The target was a bacterial protein containing a Nudix hydrolase domain. Its binding site spanned several strands, their adjoining loops and a glutamate-rich helix, and the binder was a nanobody. All structures and binding outcomes came from a computer model of the interface, not from measurement.

Target sequence: MGRREVVTVFLRHGGKILLLRRSARVGTYRGKWAGVSGYLEGEPLAQAWAELREETGLGPGDLDSLREGPPLDVDDARARLAWRVHPFLAEVKDPARIRLDWEHAEMRWVSPGEMPSLGTVPGLEEALRRVIGP

Starting nanobody: QVQLVESGGGLVQAGASLRLSCAASGSISSYPSAIMGWYRQAPGKQRELVAAIFLRRGKTNYADSVKGRFTISRDRAKNMVYLQMNSLKPEDTAVYYCNFERVRNGKVDESWGQGTQVTVSS

Structure prediction before any mutation:
Amino acid sequence: MGRREVVTVFLRHGGKILLLRRSARVGTYRGKWAGVSGYLEGEPLAQAWAELREETGLGPGDLDSLREGPPLDVDDARARLAWRVHPFLAEVKDPARIRLDWEHAEMRWVSPGEMPSLGTVPGLEEALRRVIGP
Amino acid sequence: QVQLVESGGGLVQAGASLRLSCAASGSISSYPSAIMGWYRQAPGKQRELVAAIFLRRGKTNYADSVKGRFTISRDRAKNMVYLQMNSLKPEDTAVYYCNFERVRNGKVDESWGQGTQVTVSS
């Protein structure tokens, strides 16, 4: 398995970022908080829209903006995983329109400053910095 | 949760062909960021990738040992993935497993089928 290339889309509303955690703690990085994400196949922006539609039900009319940041590589030797992350920031008009394809998933709206105190997947803080700036 | 059911395995002579099928079901409403594929495991060996296909755009990847002999394809409408296995060799003998992999919520999610035996006699 080579480097997994993915998009990660951060949803922001009222200055807060949506984090998601599956309560069943399945898959890699069990119990860790993360954003919306999926495999990149083709162009990053098109994939970000596909992930937004699939995972949240949101379309272009539901956002004030969708902005791409510079990609980053994340190497996690302990998990034997290597990532290339294309980060995006989506400014959401109305959080009540978010419809997760979830079963017992946890949602948490946090300020960016709260993220270091949470258990997040590797590279998530840096990915966010790439789209919200200094 | 995605569930996978393989079919199409069996015993054949070297040089013959087989076609494996994998039916995916469960929580699969769309597939823009998922990969399906086939792995195989012979007795005493590690499970190895045989072929994979991205469900959205159909990009494929093959192990060197099967290039030119095996073809992976998909039917997105039926949630099916197929492995056409031509010019079979005794070293292709293994249990073949269907695999589903997606990245979601920053994590790799996998589902595996129960496997189907392929035996190639000389």

Numbering ran sequentially along each chain, without an antibody scheme. Every substitution was in the nanobody, and each mutant was compared with the parent sequence, the best design up to that point.

## Mutant 1: V103->L, V108->G

In CDR3, V103 lay against target V6, S37, G38, Y39 and W83, while V108 contacted target R4 and W83 and hydrogen-bonded to T28. With leucine and glycine in their places, the mutant came out far behind in the prediction. It had no reliable pose. Leucine may have crowded its site, or glycine may have loosened the loop.

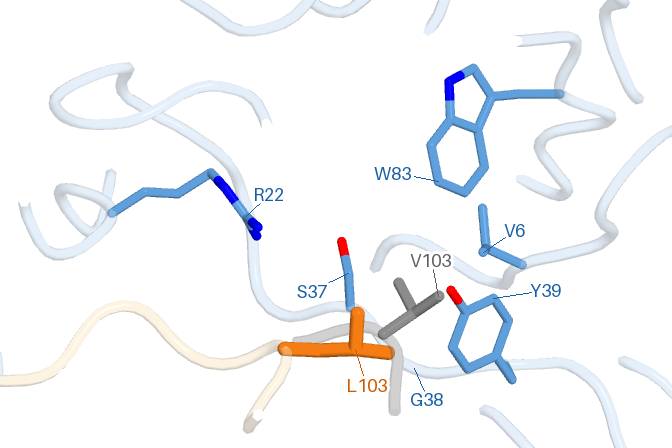
V103->L near target Y39 and W83, with the old side chain gray, the new one orange and target residues blue. Here and below, any dashes link polar atoms that lie close in one sampled model; the text counts only contacts that most of the models share.

## Mutant 2: G106->S

G106 in CDR3 hydrogen-bonded through its backbone to target S37. Serine left the prediction about level, and the parent sequence stayed. The bond survived and serine reached target V121, suggesting room for a small side chain.

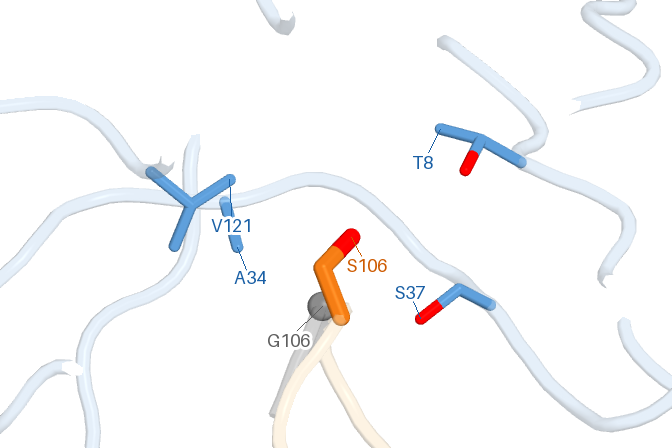
G106->S near target S37 and V121.

## Mutant 3: S33->D, R57->N

S33 in CDR1 touched target G38 and Y39 and hydrogen-bonded to E51; R57 in CDR2 hydrogen-bonded to target E41. The prediction put this pair far behind, with no dependable placement. Adding negative charge and removing positive charge probably suited this acidic surface poorly.

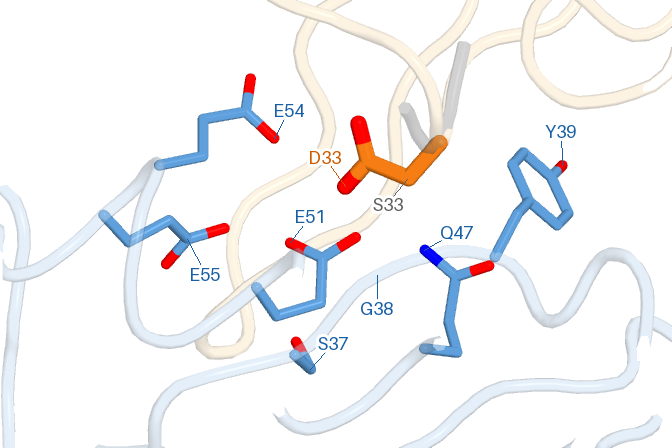
S33->D, overlaid on the earlier design's pose, near target Y39 and E51.

## Mutant 4: R102->K

R102 in CDR3 only grazed target Y39 and E54. Lysine came out behind in the prediction and could not be placed with confidence. The charge was unchanged, and such sparse contacts did not explain the loss.

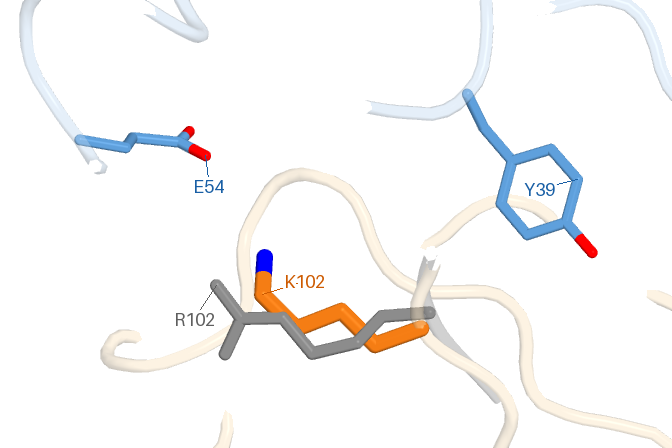
R102->K near target Y39 and E54.

## Mutant 5: P32->S, N105->P

P32 in CDR1 rested on target A50 and E54, and N105 in CDR3 hydrogen-bonded to target L20, G35 and S37. In the prediction this mutant fell behind, its pose uncertain. Proline lacks both asparagine's polar side chain and a backbone NH, so it may have broken those bonds, though the serine could also have contributed.

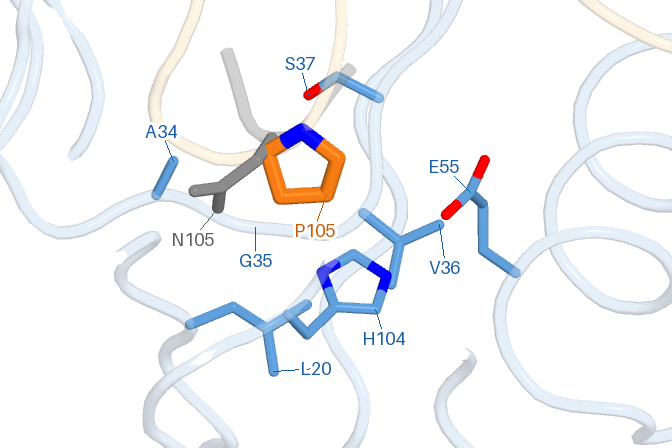
N105->P near target L20, G35 and S37.

## Mutant 6: N105->Q, K107->L

Near N105 and its bonds to target L20, G35 and S37, K107 lay along target T28 and Y29 and bonded to the K32 backbone. This mutant came out ahead in the prediction and became the parent sequence. Q105 kept the S37 bond, touched target L20 and W102 and hydrogen-bonded to E55, while L107 settled against target R22, G27 and R30. Glutamine's longer reach may have helped, as may removing a positive charge near two arginines.

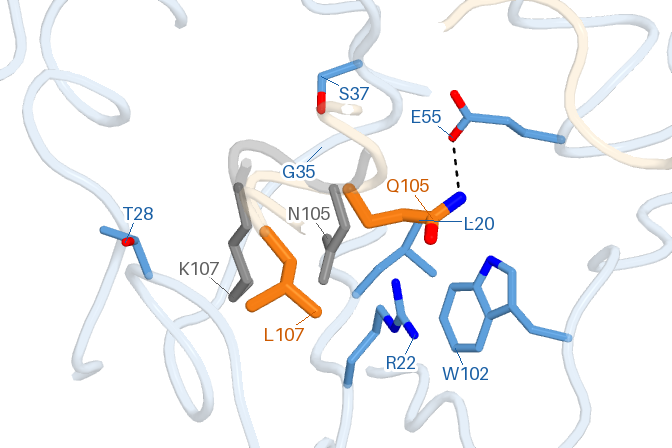
N105->Q and K107->L near target L20, R22, E55 and W102.

## Mutant 7: P32->A, R104->S

P32 now touched target E54. R104 in CDR3 contacted target E55 and W102 and formed a salt bridge with D101, but sat near the like-charged R22. The mutant was neither ahead nor behind in the prediction and was not kept. Both new residues made only glancing contact, so relief from repulsion may have offset the lost bridge.

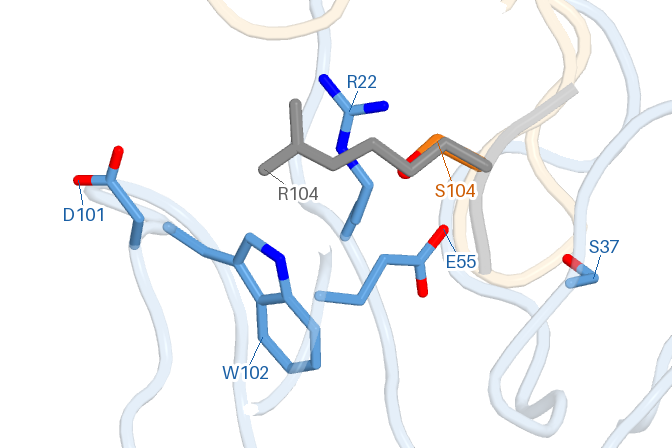
R104->S near target R22, D101 and W102.

## Mutant 8: Y31->F, R104->L

Y31 in CDR1 had no persistent contact, while R104 bridged to target D101. The prediction showed essentially no change, and the parent sequence remained. F31 made no lasting contact either, and L104 still lay against target E55 and W102. Arginine at 104 appeared dispensable.

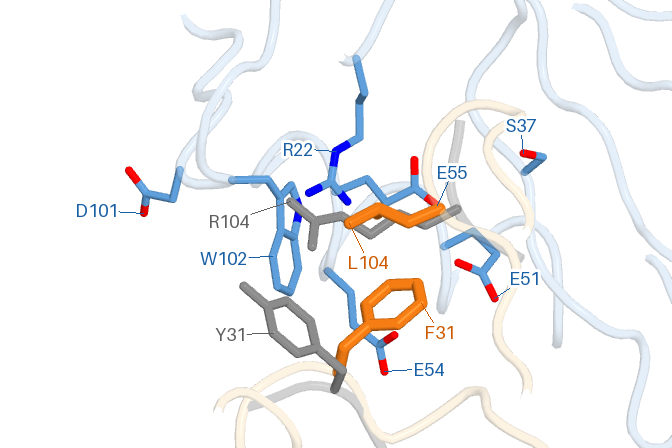
R104->L and Y31->F, with target R22, E55 and W102.

## Mutant 9: Y31->S, P32->V

Of these CDR1 neighbors, only P32 steadily touched the target, at E54. The pair moved ahead in the prediction and was carried forward. Neither new residue held a contact, so the interface offered no clear explanation. Elsewhere, nanobody R102 no longer sat near the like-charged target R22, but nanobody D109 lost its salt bridge to that residue.

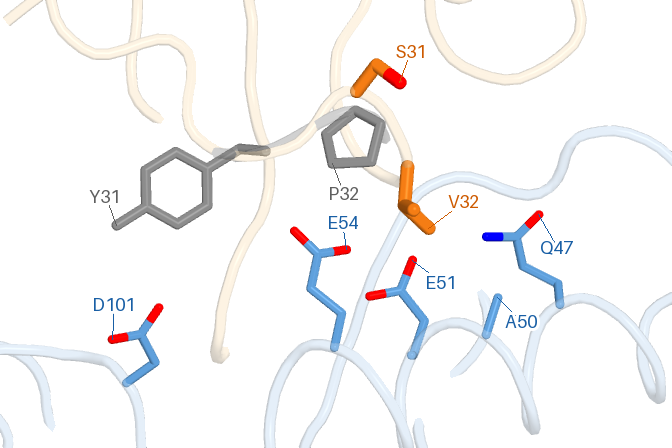
P32->V and Y31->S, with target A50, E51 and E54.

## Mutant 10: V32->S, L107->K

V32 had no lasting contact, and L107 rested against target R22, G27 and R30. Serine and lysine came out behind in the prediction. S32 brushed target E41, and K107 contacted target R22 and Y29. Restoring positive charge beside R22 was a plausible cost, although it was not tested alone.

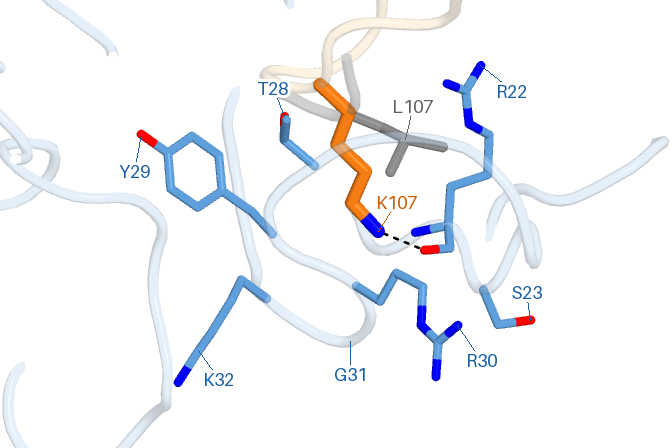
L107->K near target R22, Y29 and R30.

## Mutant 11: F54->W

F54 in CDR2 lay against target M1, Y39 and E41. Tryptophan put the mutant ahead in the prediction, making it the parent sequence. W54 contacted target M1 and E41 and hydrogen-bonded to the L40 backbone. Its larger ring and NH donor probably suited this patch, though the bond did not persist in later designs.

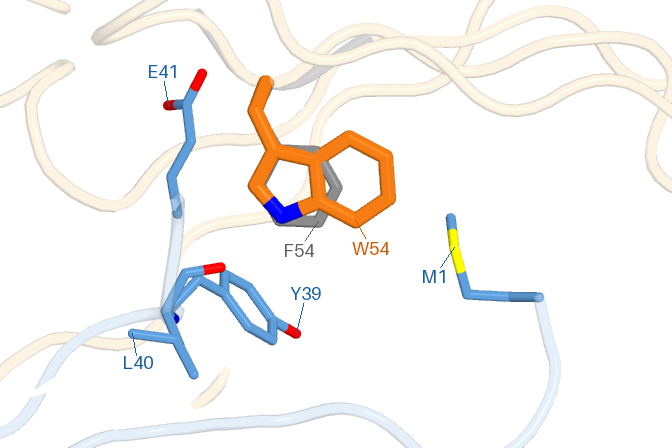
F54->W near target M1, Y39, L40 and E41.

## Mutant 12: S29->D, L55->F

S29 in CDR1 skimmed target E54, and L55 in CDR2 skimmed target E41. The prediction placed the mutant behind. Neither replacement gained a firm contact, and nanobody G58 and K59 lost backbone bonds to target E41. A shifted CDR2, or aspartate near the acidic helix, may have been responsible.

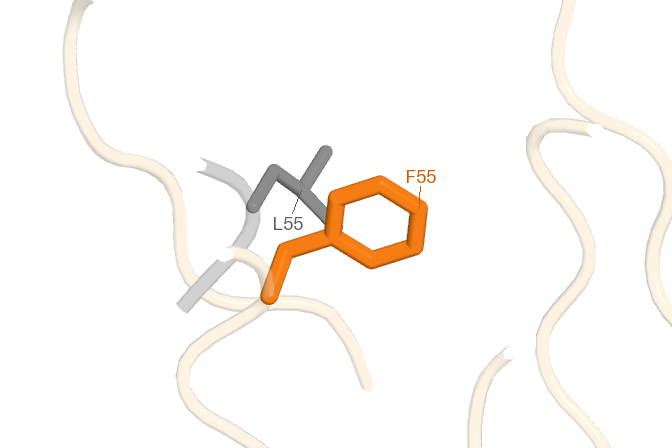
L55->F, with no target residue close enough to be drawn.

## Mutant 13: Q105->P, L107->E

Q105 touched target L20 and R22 and bonded through its backbone to S37; L107 contacted target R22, G27 and R30. This combination dropped far behind in the prediction and yielded no credible pose. Proline at 105 was again suspect, but glutamate also removed a nonpolar side chain, which could have outweighed any attraction to the arginines.

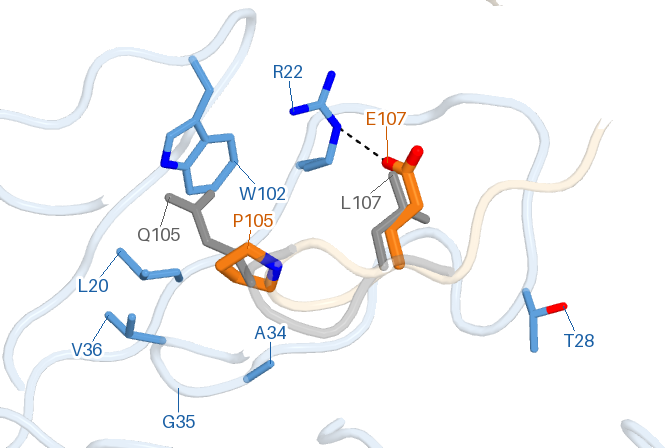
Q105->P and L107->E near target L20, R22 and W102.

## Mutant 14: V108->F

V108 touched target T28, Y29 and W83 and shared a backbone hydrogen bond with T28. Phenylalanine came out ahead in the prediction and joined the parent sequence. F108 kept that bond and contacted target R4, T28, L81 and W83. The ring probably filled this partly hydrophobic patch better than valine.

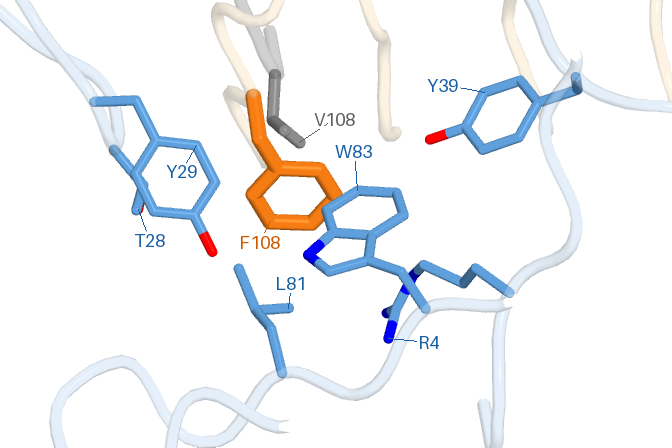
V108->F near target R4, T28, L81 and W83.

## Mutant 15: G106->R

G106 still made its backbone bond to target S37. With arginine there, the mutant finished far behind in the prediction. R106 reached target W83, V121 and the P122 backbone but lost the S37 bond. A position that had accepted serine apparently could not accommodate a long, charged side chain among nonpolar neighbors.

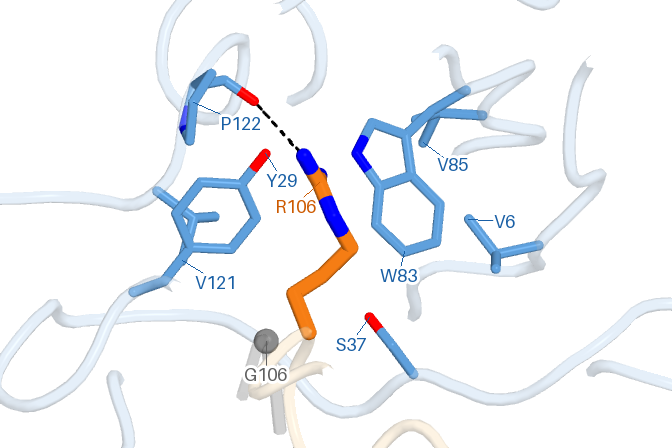
G106->R near target S37, W83, V121 and P122.

## Mutant 16: A34->S, V103->T

A34 in CDR1 lightly touched target Y39, and V103 sat against target Y39 and W83. The two hydroxyl-bearing replacements came out behind in the prediction. Both kept these contacts, and T103 added target G38, but neither gained a hydrogen bond to the target. An unpaired hydroxyl beside the aromatic rings may have been costly.

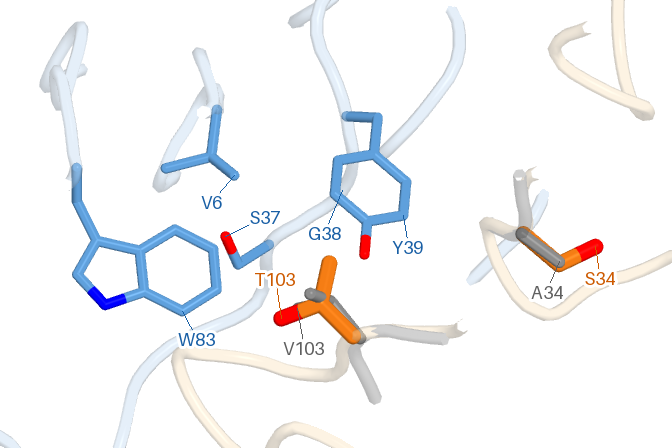
V103->T and A34->S near target G38, Y39 and W83.

## Mutant 17: I35->G, W54->H

I35 in CDR1 contacted target M1 and Y39, and W54 lay against target Y39 and E41. In the prediction, the mutant trailed far behind. H54 kept both partners, but G35 scarcely reached Y39, and nanobody R56 and R57 each lost a salt bridge. Shrinking both side chains probably left target Y39 poorly covered.

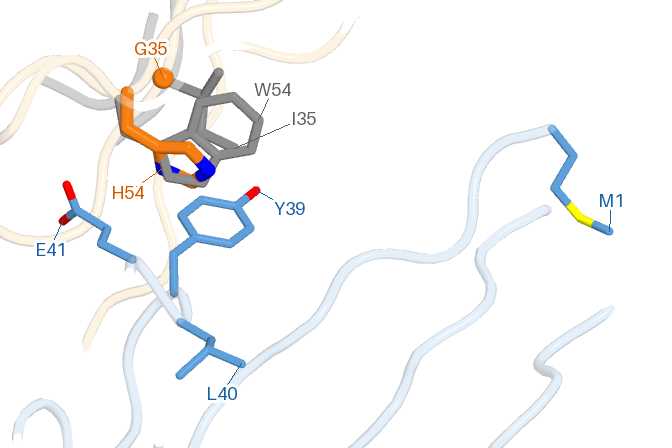
W54->H and I35->G near target M1, Y39 and E41.

## Mutant 18: I35->W, R57->K

I35 rested on target M1 and Y39, while R57 formed salt bridges with target E41 and E54. Tryptophan and lysine came out far behind in the prediction. W35 kept the same partners, but K57 made neither bridge, and nanobody R56 traded bridges to target E51 and E55 for one to E41. Lysine may have been unable to replace arginine's forked head group, or tryptophan's bulk may have shifted the loops.

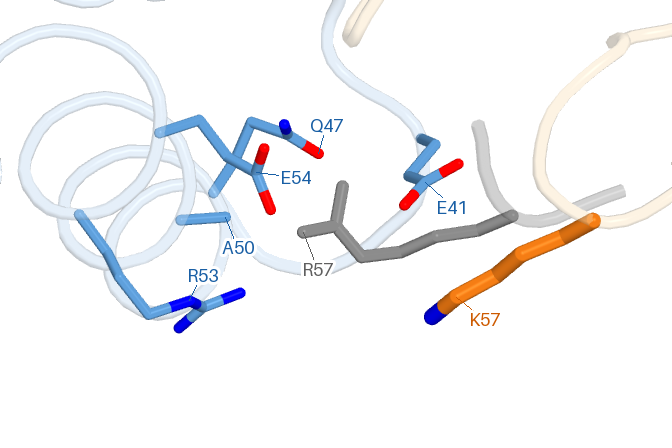
R57->K near target E41, R53 and E54.

## The resulting design

Mutant 14 was the best overall, carrying Y31->S, P32->V, F54->W, N105->Q, K107->L and V108->F. It came out far ahead of the starting nanobody in the prediction, with a confidently modelled interface.

Final nanobody: QVQLVESGGGLVQAGASLRLSCAASGSISSSVSAIMGWYRQAPGKQRELVAAIWLRRGKTNYADSVKGRFTISRDRAKNMVYLQMNSLKPEDTAVYYCNFERVRQGLFDESWGQGTQVTVSS

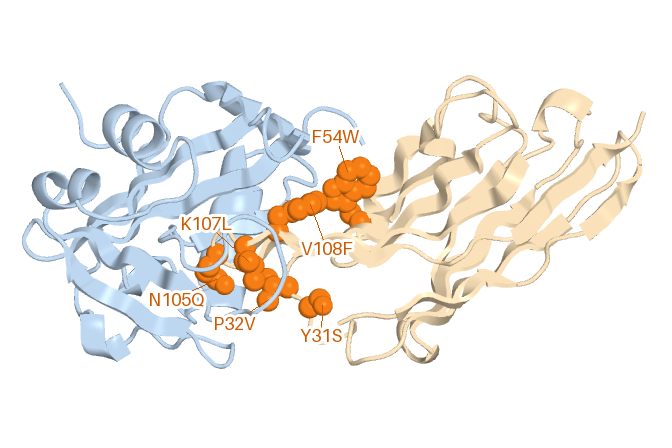
The final complex, with the target pale blue, the nanobody pale orange and side chains differing from the start as orange spheres.

The predictions favored nonpolar cover for target Y39 and W83, supplied by nanobody I35, W54, V103 and F108. Large aromatic rings at 54 and 108 each helped as single substitutions, whereas every mutant altering I35 or V103 fell behind, always alongside a second change. Target E41, E51, E54 and E55 were met by nanobody R56 and R57, and target R4 by nanobody E101.

Elsewhere in CDR3, the predictions favored glutamine at 105 together with leucine at 107, a small residue at 106, arginine over lysine at 102, and backbone bonds to target S37 and T28. Position 104 was tolerant. They argued against arginine at 106 and, less certainly because the changes came in pairs, against proline at 105, charge at 107, replacing R57 and adding aspartate near the acidic helix.